The target was the small subunit of exodeoxyribonuclease 7, a bacterial enzyme that degrades single-stranded DNA. Its site was a long, mostly helical surface, with hydrophobic side chains running between charged and polar ones.

Target sequence: MPKKSESNHFEESINRLEKLVEKMESRETSLEQNLAWFEEGVLLVQKCQEELRISEKRVQKLIKSVDGFKIEDLK

Starting 89-residue minibinder: RSLAELRAAAESMPASLRDLDEEATEQIEEILRELARAEEEDDDDDDDDRDERKMEAMRRILKIKLRMARMEQEYIYEEIRRKIRRRRR

A model of the two together, with the target as the first chain:
């Protein structure tokens, strides 16, 4: 399972975000607690997007390896 | 007022999927407008009702962002598959 950190982190963050939403939907919660969960949720979304960006760049590097090094010259 | 904080957090969206970002932005903005109108019209002092409306808006906004993250993941996978197919030709 050598590359699980990219996929696994995204799914973990998504699962945490889904659970945050469930907590916010439960009854008898306070606004302050919902605001804290909302802020955590926004950070989780940003983390998810960063993980996707990292995964995309790693796949781009793999594609460049198949093409040779033409893309690397653009650096 | 926490409406301003909600707006600031909602506006921190990535721009990696232009069309989907525009739809999500419009949905989030409509949620915030709905909340603002309800707070103006409902001066009945029900702090619990005001809080519930804010909490529901936060839930809806997070659900939109969650959906966007899943769609962005699918978009990236499709781009990867497209590029791999072009290489293997």
């Amino acid at each position: 399972m050598p590359k699980k950190s990219e996929s696994n982190h995204f799914e973990e963050s998504i699962n945490r975000l889904e659970k945050l939403v469930e907590k916010m939907e439960s009854r008898e919660t306070s606004l302050e607690q919902n605001l804290a969960w909302f802020e955590e949720g926004v950070l989780l979304v940003q983390k998810c997007q960063e993980e996707l960006r990292i995964s995309e760049k790693r796949v781009q590097k793999l594609i460049k390896s198949v093409d040779g090094f033409k893309i690397e010259d653009l650096k | 007022r926490s409406l301003a904080e909600l707006r600031a957090a909602a506006e921190s969206m990535p721009a990696s999927l232009r069309d989907l970002d525009e739809e999500a932005t419009e949905q989030i903005e409509e949620i915030l407008r709905e909340l603002a109108r309800a707070e103006e019209e409902d001066d009945d002092d029900d702090d619990d009702d005001r809080d519930e409306r804010k909490m529901e808006a936060m839930r809806r906004i997070l659900k939109i962002k969650l959906r966007m993250a899943r769609m962005e993941q699918e978009y990236i996978y499709e781009e990867i598959r497209r590029k791999i197919r072009r290489r293997r030709r």

The binder initially laid its third helix along this surface, reaching from target L31, past F38, V21 and I14, to I63 and D67. All structures here were computed, so every effect on binding is a prediction, not a measurement. Each step mutated the binder and was compared with the working design, the best one up to that point.

Step 1 combined S12N+D51M+R59K+L66Q, and computed binding went down sharply. Binder D51 had rested on target L31, R59 had hydrogen-bonded to the backbone of target M24, and L66 had covered target I14, L17 and E18. Loop residue S12 had no lasting contact. The mutant could not be placed reliably, and no single mutation could be blamed.

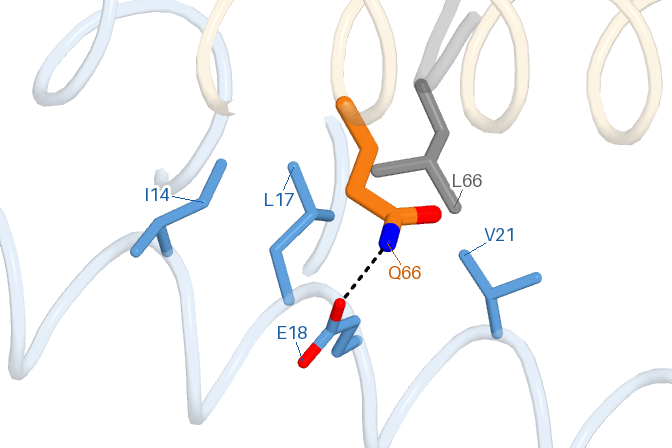
L66Q beside target I14, L17, E18 and V21, with the old side chain gray, the new one orange and target residues blue. Here and below, any dashes link polar atoms that lie close in one sampled model; the discussion ignores those that don't recur across predictions.

Step 2, I76Y on the third helix, left computed binding about level. Isoleucine had touched target L52 and E56, whereas tyrosine lay against target S55 and hydrogen-bonded to its backbone. Binder K54 also let go of target L31. The gains and losses apparently cancelled, and the mutation was not kept.

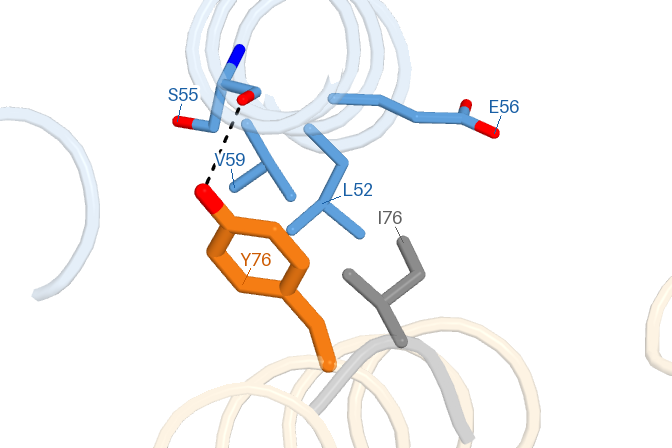
I76Y with target L52, S55, E56 and V59.

In step 3, D51M alone was predicted to destabilize the complex. A greasier side chain might seem a natural partner for target L31, which the aspartate had touched, but the model gave no dependable binding arrangement. That left no new contacts to explain the result.

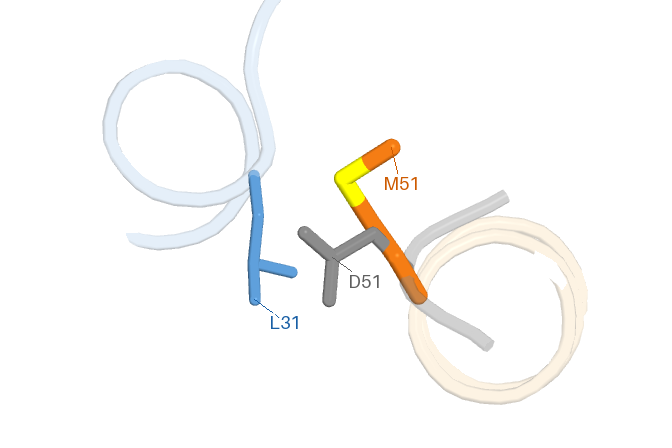
D51M next to target L31.

Step 4 introduced A69I, and the modelled interaction got stronger. In the middle of the third helix, alanine had only grazed target F10, I14 and L52. Isoleucine reached target F10, I14, V45 and C48, probably filling a hydrophobic space that a methyl group left open. Binder M68 also met target Q49, while R70 lost target I14. This became the working design.

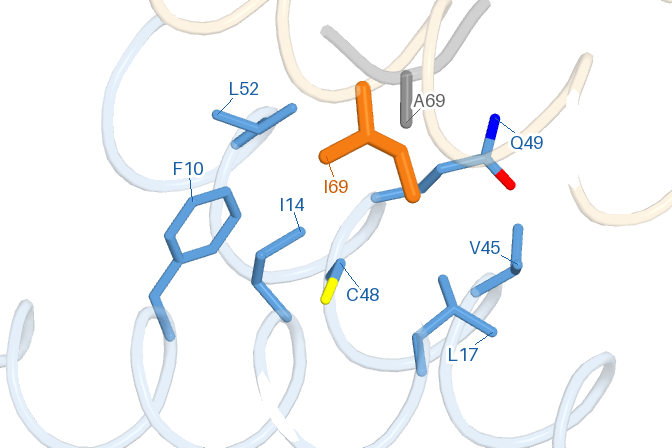
A69I among target F10, I14, L17, V45, C48, Q49 and L52.

With I69L in step 5, computed binding went up again. Leucine kept target I14, V45 and C48 and exchanged F10 for Q49. The two side chains are the same size, so the gain plausibly came from shape, or from leucine's greater preference for helices. L69 was carried forward.

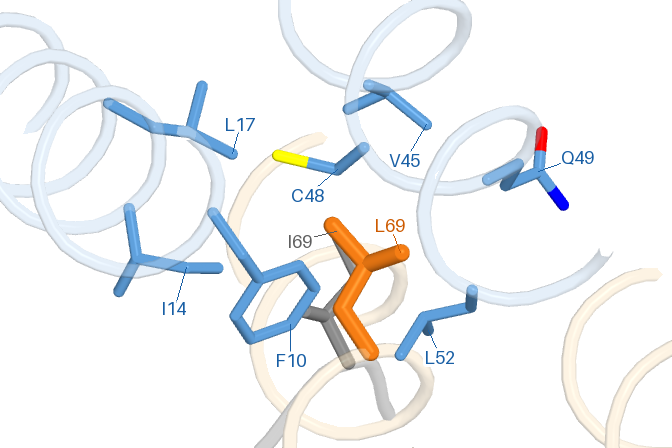
I69L among target F10, I14, L17, V45, C48, Q49 and L52.

Step 6, E11N+L66R+I76R+I84L, was expected to hurt. Binder R66 and R76 formed salt bridges with target E18 and E56 respectively, while positions 11 and 84 stayed out of steady contact. However, binder L69 lost target I14, M68 lost target Q49, and the binder's own L17 lost target E56. The new charge pairs seemingly failed to repay that packing.

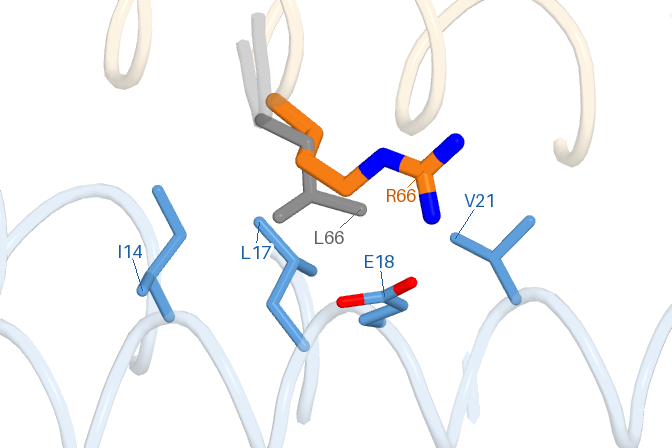
L66R with target I14, L17, E18 and V21.

Step 7 tried D21G+D51E+K63R+R87M, and the modelled interaction got weaker. Binder E51 and R63 kept their predecessors' contacts, and M87 removed a positive charge near target K70. Glycine in the second helix gave up D21's salt bridge to target R53 and may have loosened that helix too. It was a reasonable suspect, but was never tested alone.

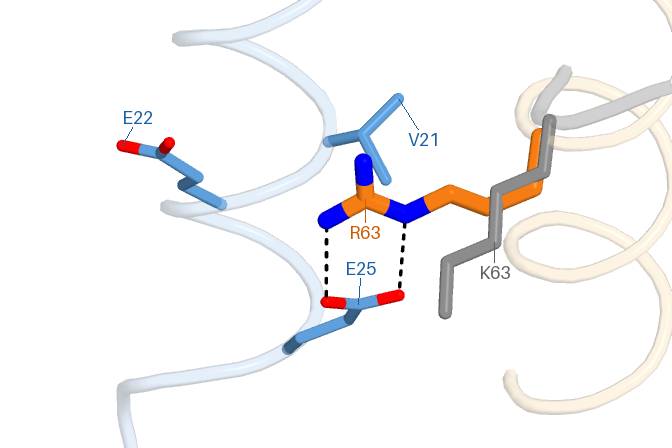
K63R near target V21, E22 and E25.

K63A, in step 8, made no appreciable difference to predicted binding and was not adopted. The binder's lysine had leaned on target V21 and paired with target E25, while alanine merely brushed V21. Binder R59 took over the E25 salt bridge, giving up its hydrogen bond to target M24, which may explain why the lysine was dispensable.

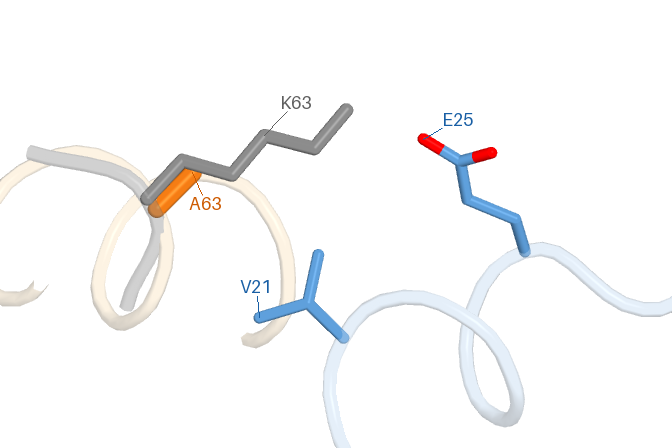
K63A facing target V21 and E25.

Step 9 was M55W, predicted to destabilize the complex severely. The methionine, early in the third helix, had fitted against target L31 and N34. With tryptophan there was no trustworthy placement of the binder. A broad, rigid ring may simply have been too much for a spot that had held a slim, flexible chain.

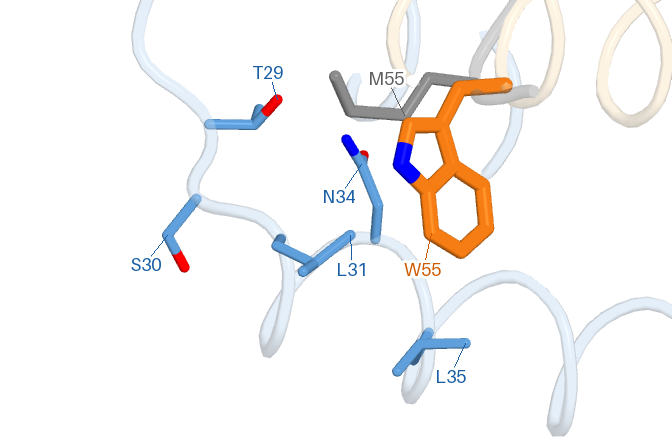
M55W with target T29, S30, L31, N34 and L35.

Step 10 took L66R by itself, and computed binding went down. Arginine retained leucine's contacts with target I14, L17 and E18 and added a salt bridge to E18. But the binder shifted, gaining contacts with target F38 and V42 while losing the same packing as in step 6, including binder L69 against target I14. A charged group probably sat poorly in this largely hydrophobic patch, even with an acid in reach.

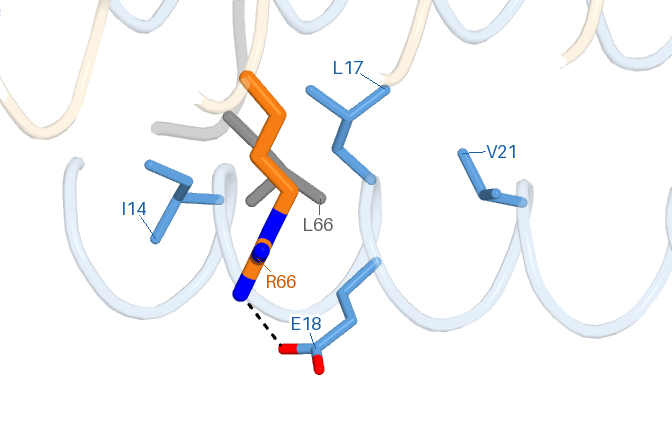
L66R on its own beside target I14, L17, E18 and V21.

For R59K+K63M+L66F+K83V in step 11, the predicted interaction was essentially unchanged. Binder F66 covered the same residues as leucine, and V83 settled against target I63. Meanwhile the binder lost its hydrogen bond to target M24 and its salt bridges to target E25 and E18. Nonpolar packing may have offset those losses, but the set was not retained.

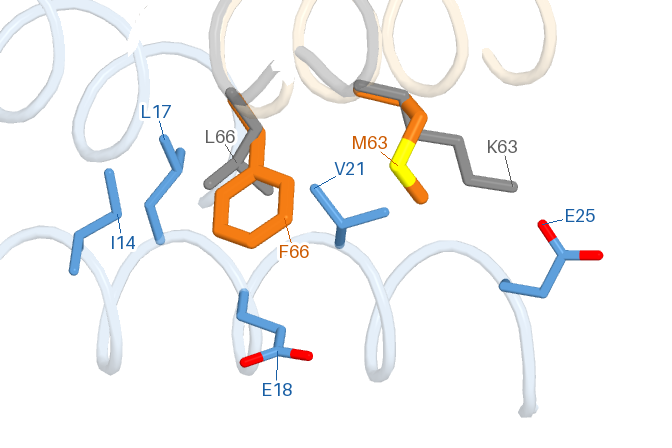
L66F and K63M with target I14, L17, E18, V21 and E25.

Step 12 put A10I into a binder loop, and the modelled interaction got weaker. Alanine had made no steady contact, whereas isoleucine reached target F38. Binder L6 and M13 also gained hydrophobic contacts, though M68 lost target Q49. The contacts did not readily explain the decline.

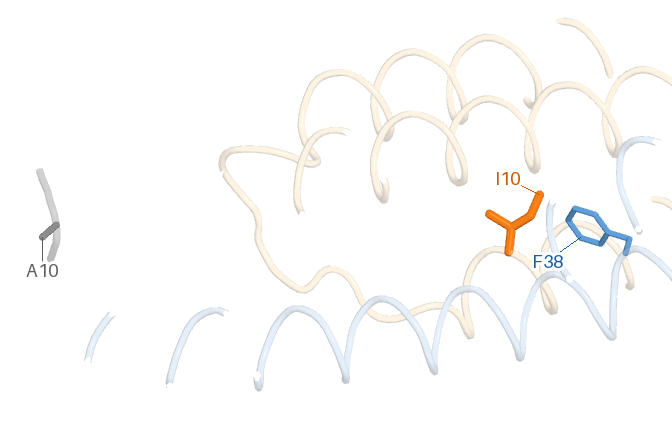
A10I near target F38, with the old binder overlaid on the new pose.

Step 13, M55K+E79L+I80Q+K83L, was predicted to stabilize the complex. Late in the third helix, binder E79 had made no steady contact and K83 had only skimmed target I63. Now L79 lay against target V59, Q60 and I63, and L83 against target L62 and I63, while Q80 kept target V59. Binder K55 retained target L31 and N34 and added a hydrogen bond to the backbone of target T29. Covering a hydrophobic stretch with leucines was a plausible source of the gain, though the mutations arrived together. All four entered the working design.

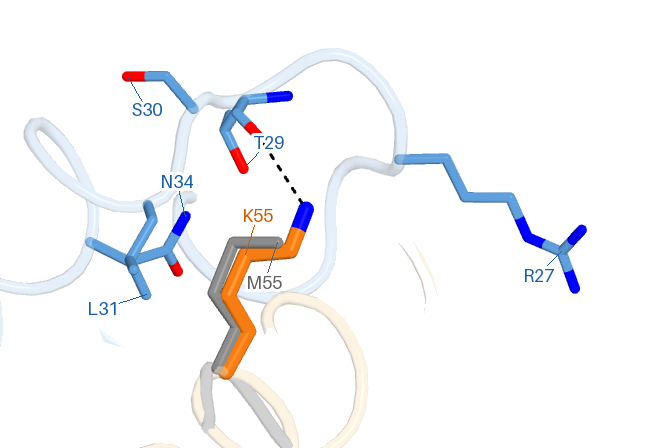
M55K with target R27, T29, S30, L31 and N34.

In step 14, K55Y+L66W+M68R+Q73W sent computed binding down steeply. The new aromatics all touched the target, with binder Y55 adding target L35, W66 hydrogen-bonding to the backbone of target I14, and W73 adding target E11 and L52. Yet R68 lost target Q49, the binder moved, and its K54 and M58 came away from target L31, N34 and L35. The combined bulk may have pried the helix out of place.

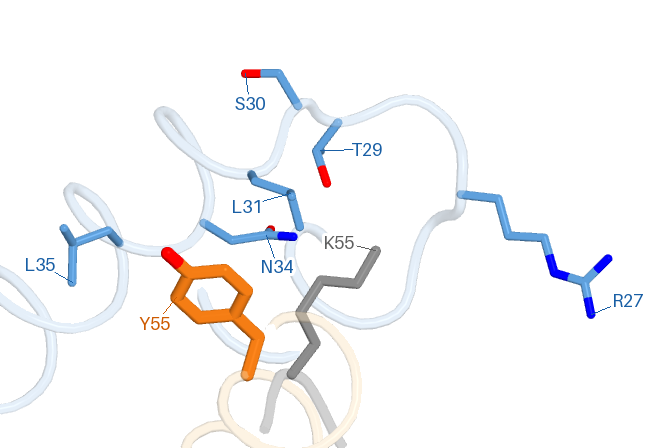
K55Y with target R27, T29, S30, L31, N34 and L35.

K54I, in step 15, was expected to hurt. Isoleucine touched target L31 just as lysine had. Farther away, the binder's early residues gained contacts, while its L17 and M68 lost target E56 and Q49. The cause was unclear, but as with D51M, a more hydrophobic neighbor for target L31 brought no predicted benefit.

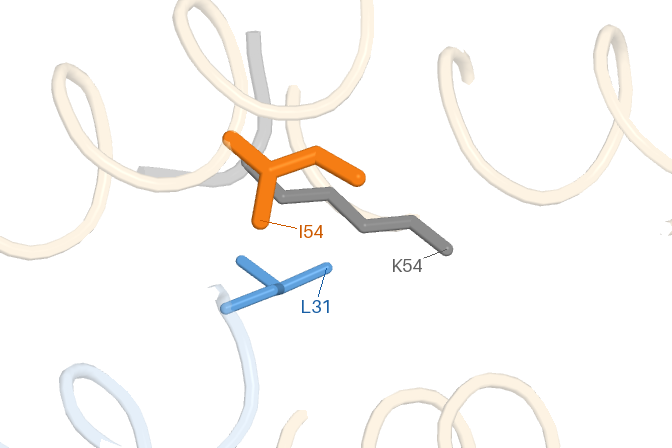
K54I against target L31.

Step 16, R86A, had a neutral effect on computed binding. This arginine near the binder's end had paired with target D67 but also sat close to the positive target K70. Alanine did neither, so an attraction and a repulsion probably disappeared together. The working design kept R86.

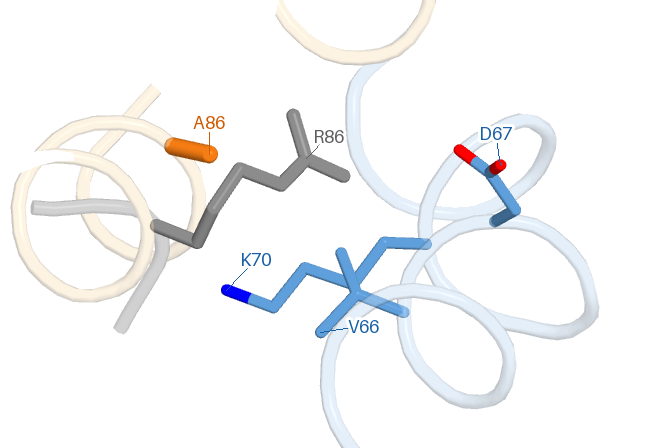
R86A near target V66, D67 and K70.

Step 17 made Q80Y, and the modelled interaction got much weaker. Glutamine had rested on target V59, but tyrosine found no stable partner. The binder repositioned, its L17 leaving target E56 and its distant R59 leaving target M24. Since both isoleucine and glutamine had fitted here, the ring's size was a likely problem.

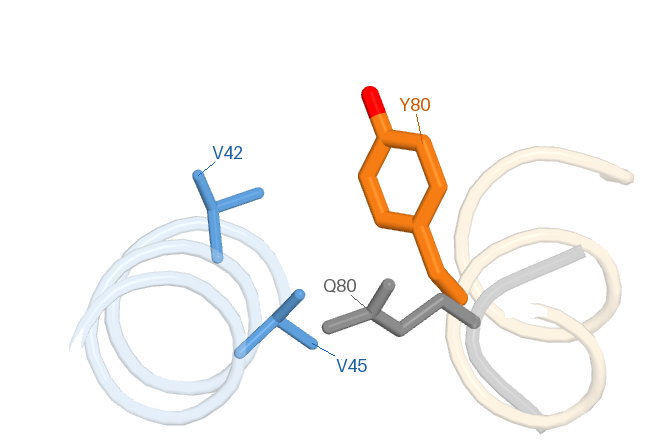
Q80Y with target V42 and V45, the old binder overlaid on the new pose.

Step 18, L17Q+E72P+Q73E+L83H, was predicted to destabilize the complex heavily. Binder L17, in the second helix, had contacted target L52, R53 and E56, while glutamine only just reached E56. Binder H83 lost target L62 and I63, and E73 brought a negative charge near target E11. P72 touched target L52, but proline tends to disrupt helices. Any of these could have contributed.

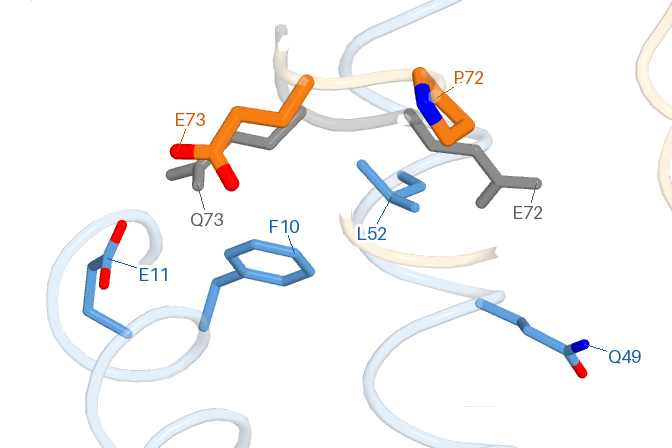
Q73E and E72P with target F10, E11, Q49 and L52.

With K55Q in step 19, computed binding held steady. Glutamine kept target L31 and N34 but lost the hydrogen bond to target T29, and binder K54 slipped off target L31. That hydrogen bond therefore seemed to matter little. The working design stayed as it was.

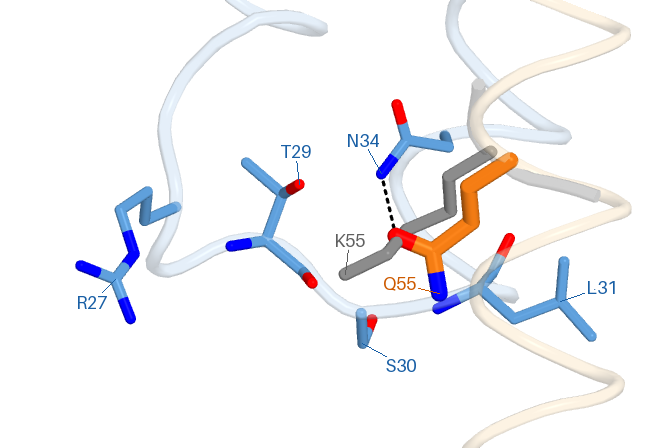
K55Q with target R27, T29, S30, L31 and N34.

The best design overall was the one from step 13, carrying M55K+A69L+E79L+I80Q+K83L relative to the start. Its computed binding was far stronger than the starting design's, and its interface was modelled with confidence.

Final sequence: RSLAELRAAAESMPASLRDLDEEATEQIEEILRELARAEEEDDDDDDDDRDERKKEAMRRILKIKLRMLRMEQEYIYELQRRLIRRRRR

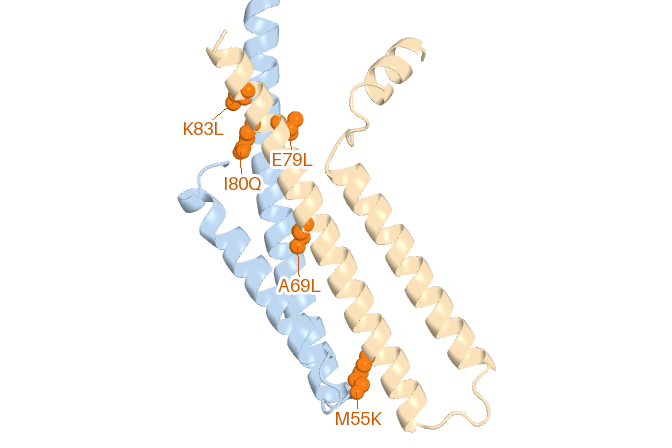
The whole final complex, with the target pale blue, the binder pale orange and side chains that differ from the start as orange spheres.

The predictions favored a long helix with medium-sized hydrophobic side chains along the target's nonpolar stripe. The clearest case was binder position 69, where leucine beat isoleucine and isoleucine beat alanine against target I14, V45 and C48. Binder M58, I61 and L62 covered target F38, and L66 covered target I14 and L17, with phenylalanine at 66 tolerated in one combination. Leucines at 79 and 83 extended the interface over target V59, L62 and I63, and the binder's L17 added support near target L52, although evidence for these came from grouped mutations.

Toward the edges, the models favored flexible, nonaromatic side chains such as lysine or glutamine at binder position 55 and glutamine at 80, along with the original D51 and K54. The salt bridges from binder K63 and R86 were each expendable. The changes to avoid, on these predictions, were large rings at 55 or 80, arginine at 66, extra hydrophobicity at 10, 51 or 54, and probably proline within the binding helix.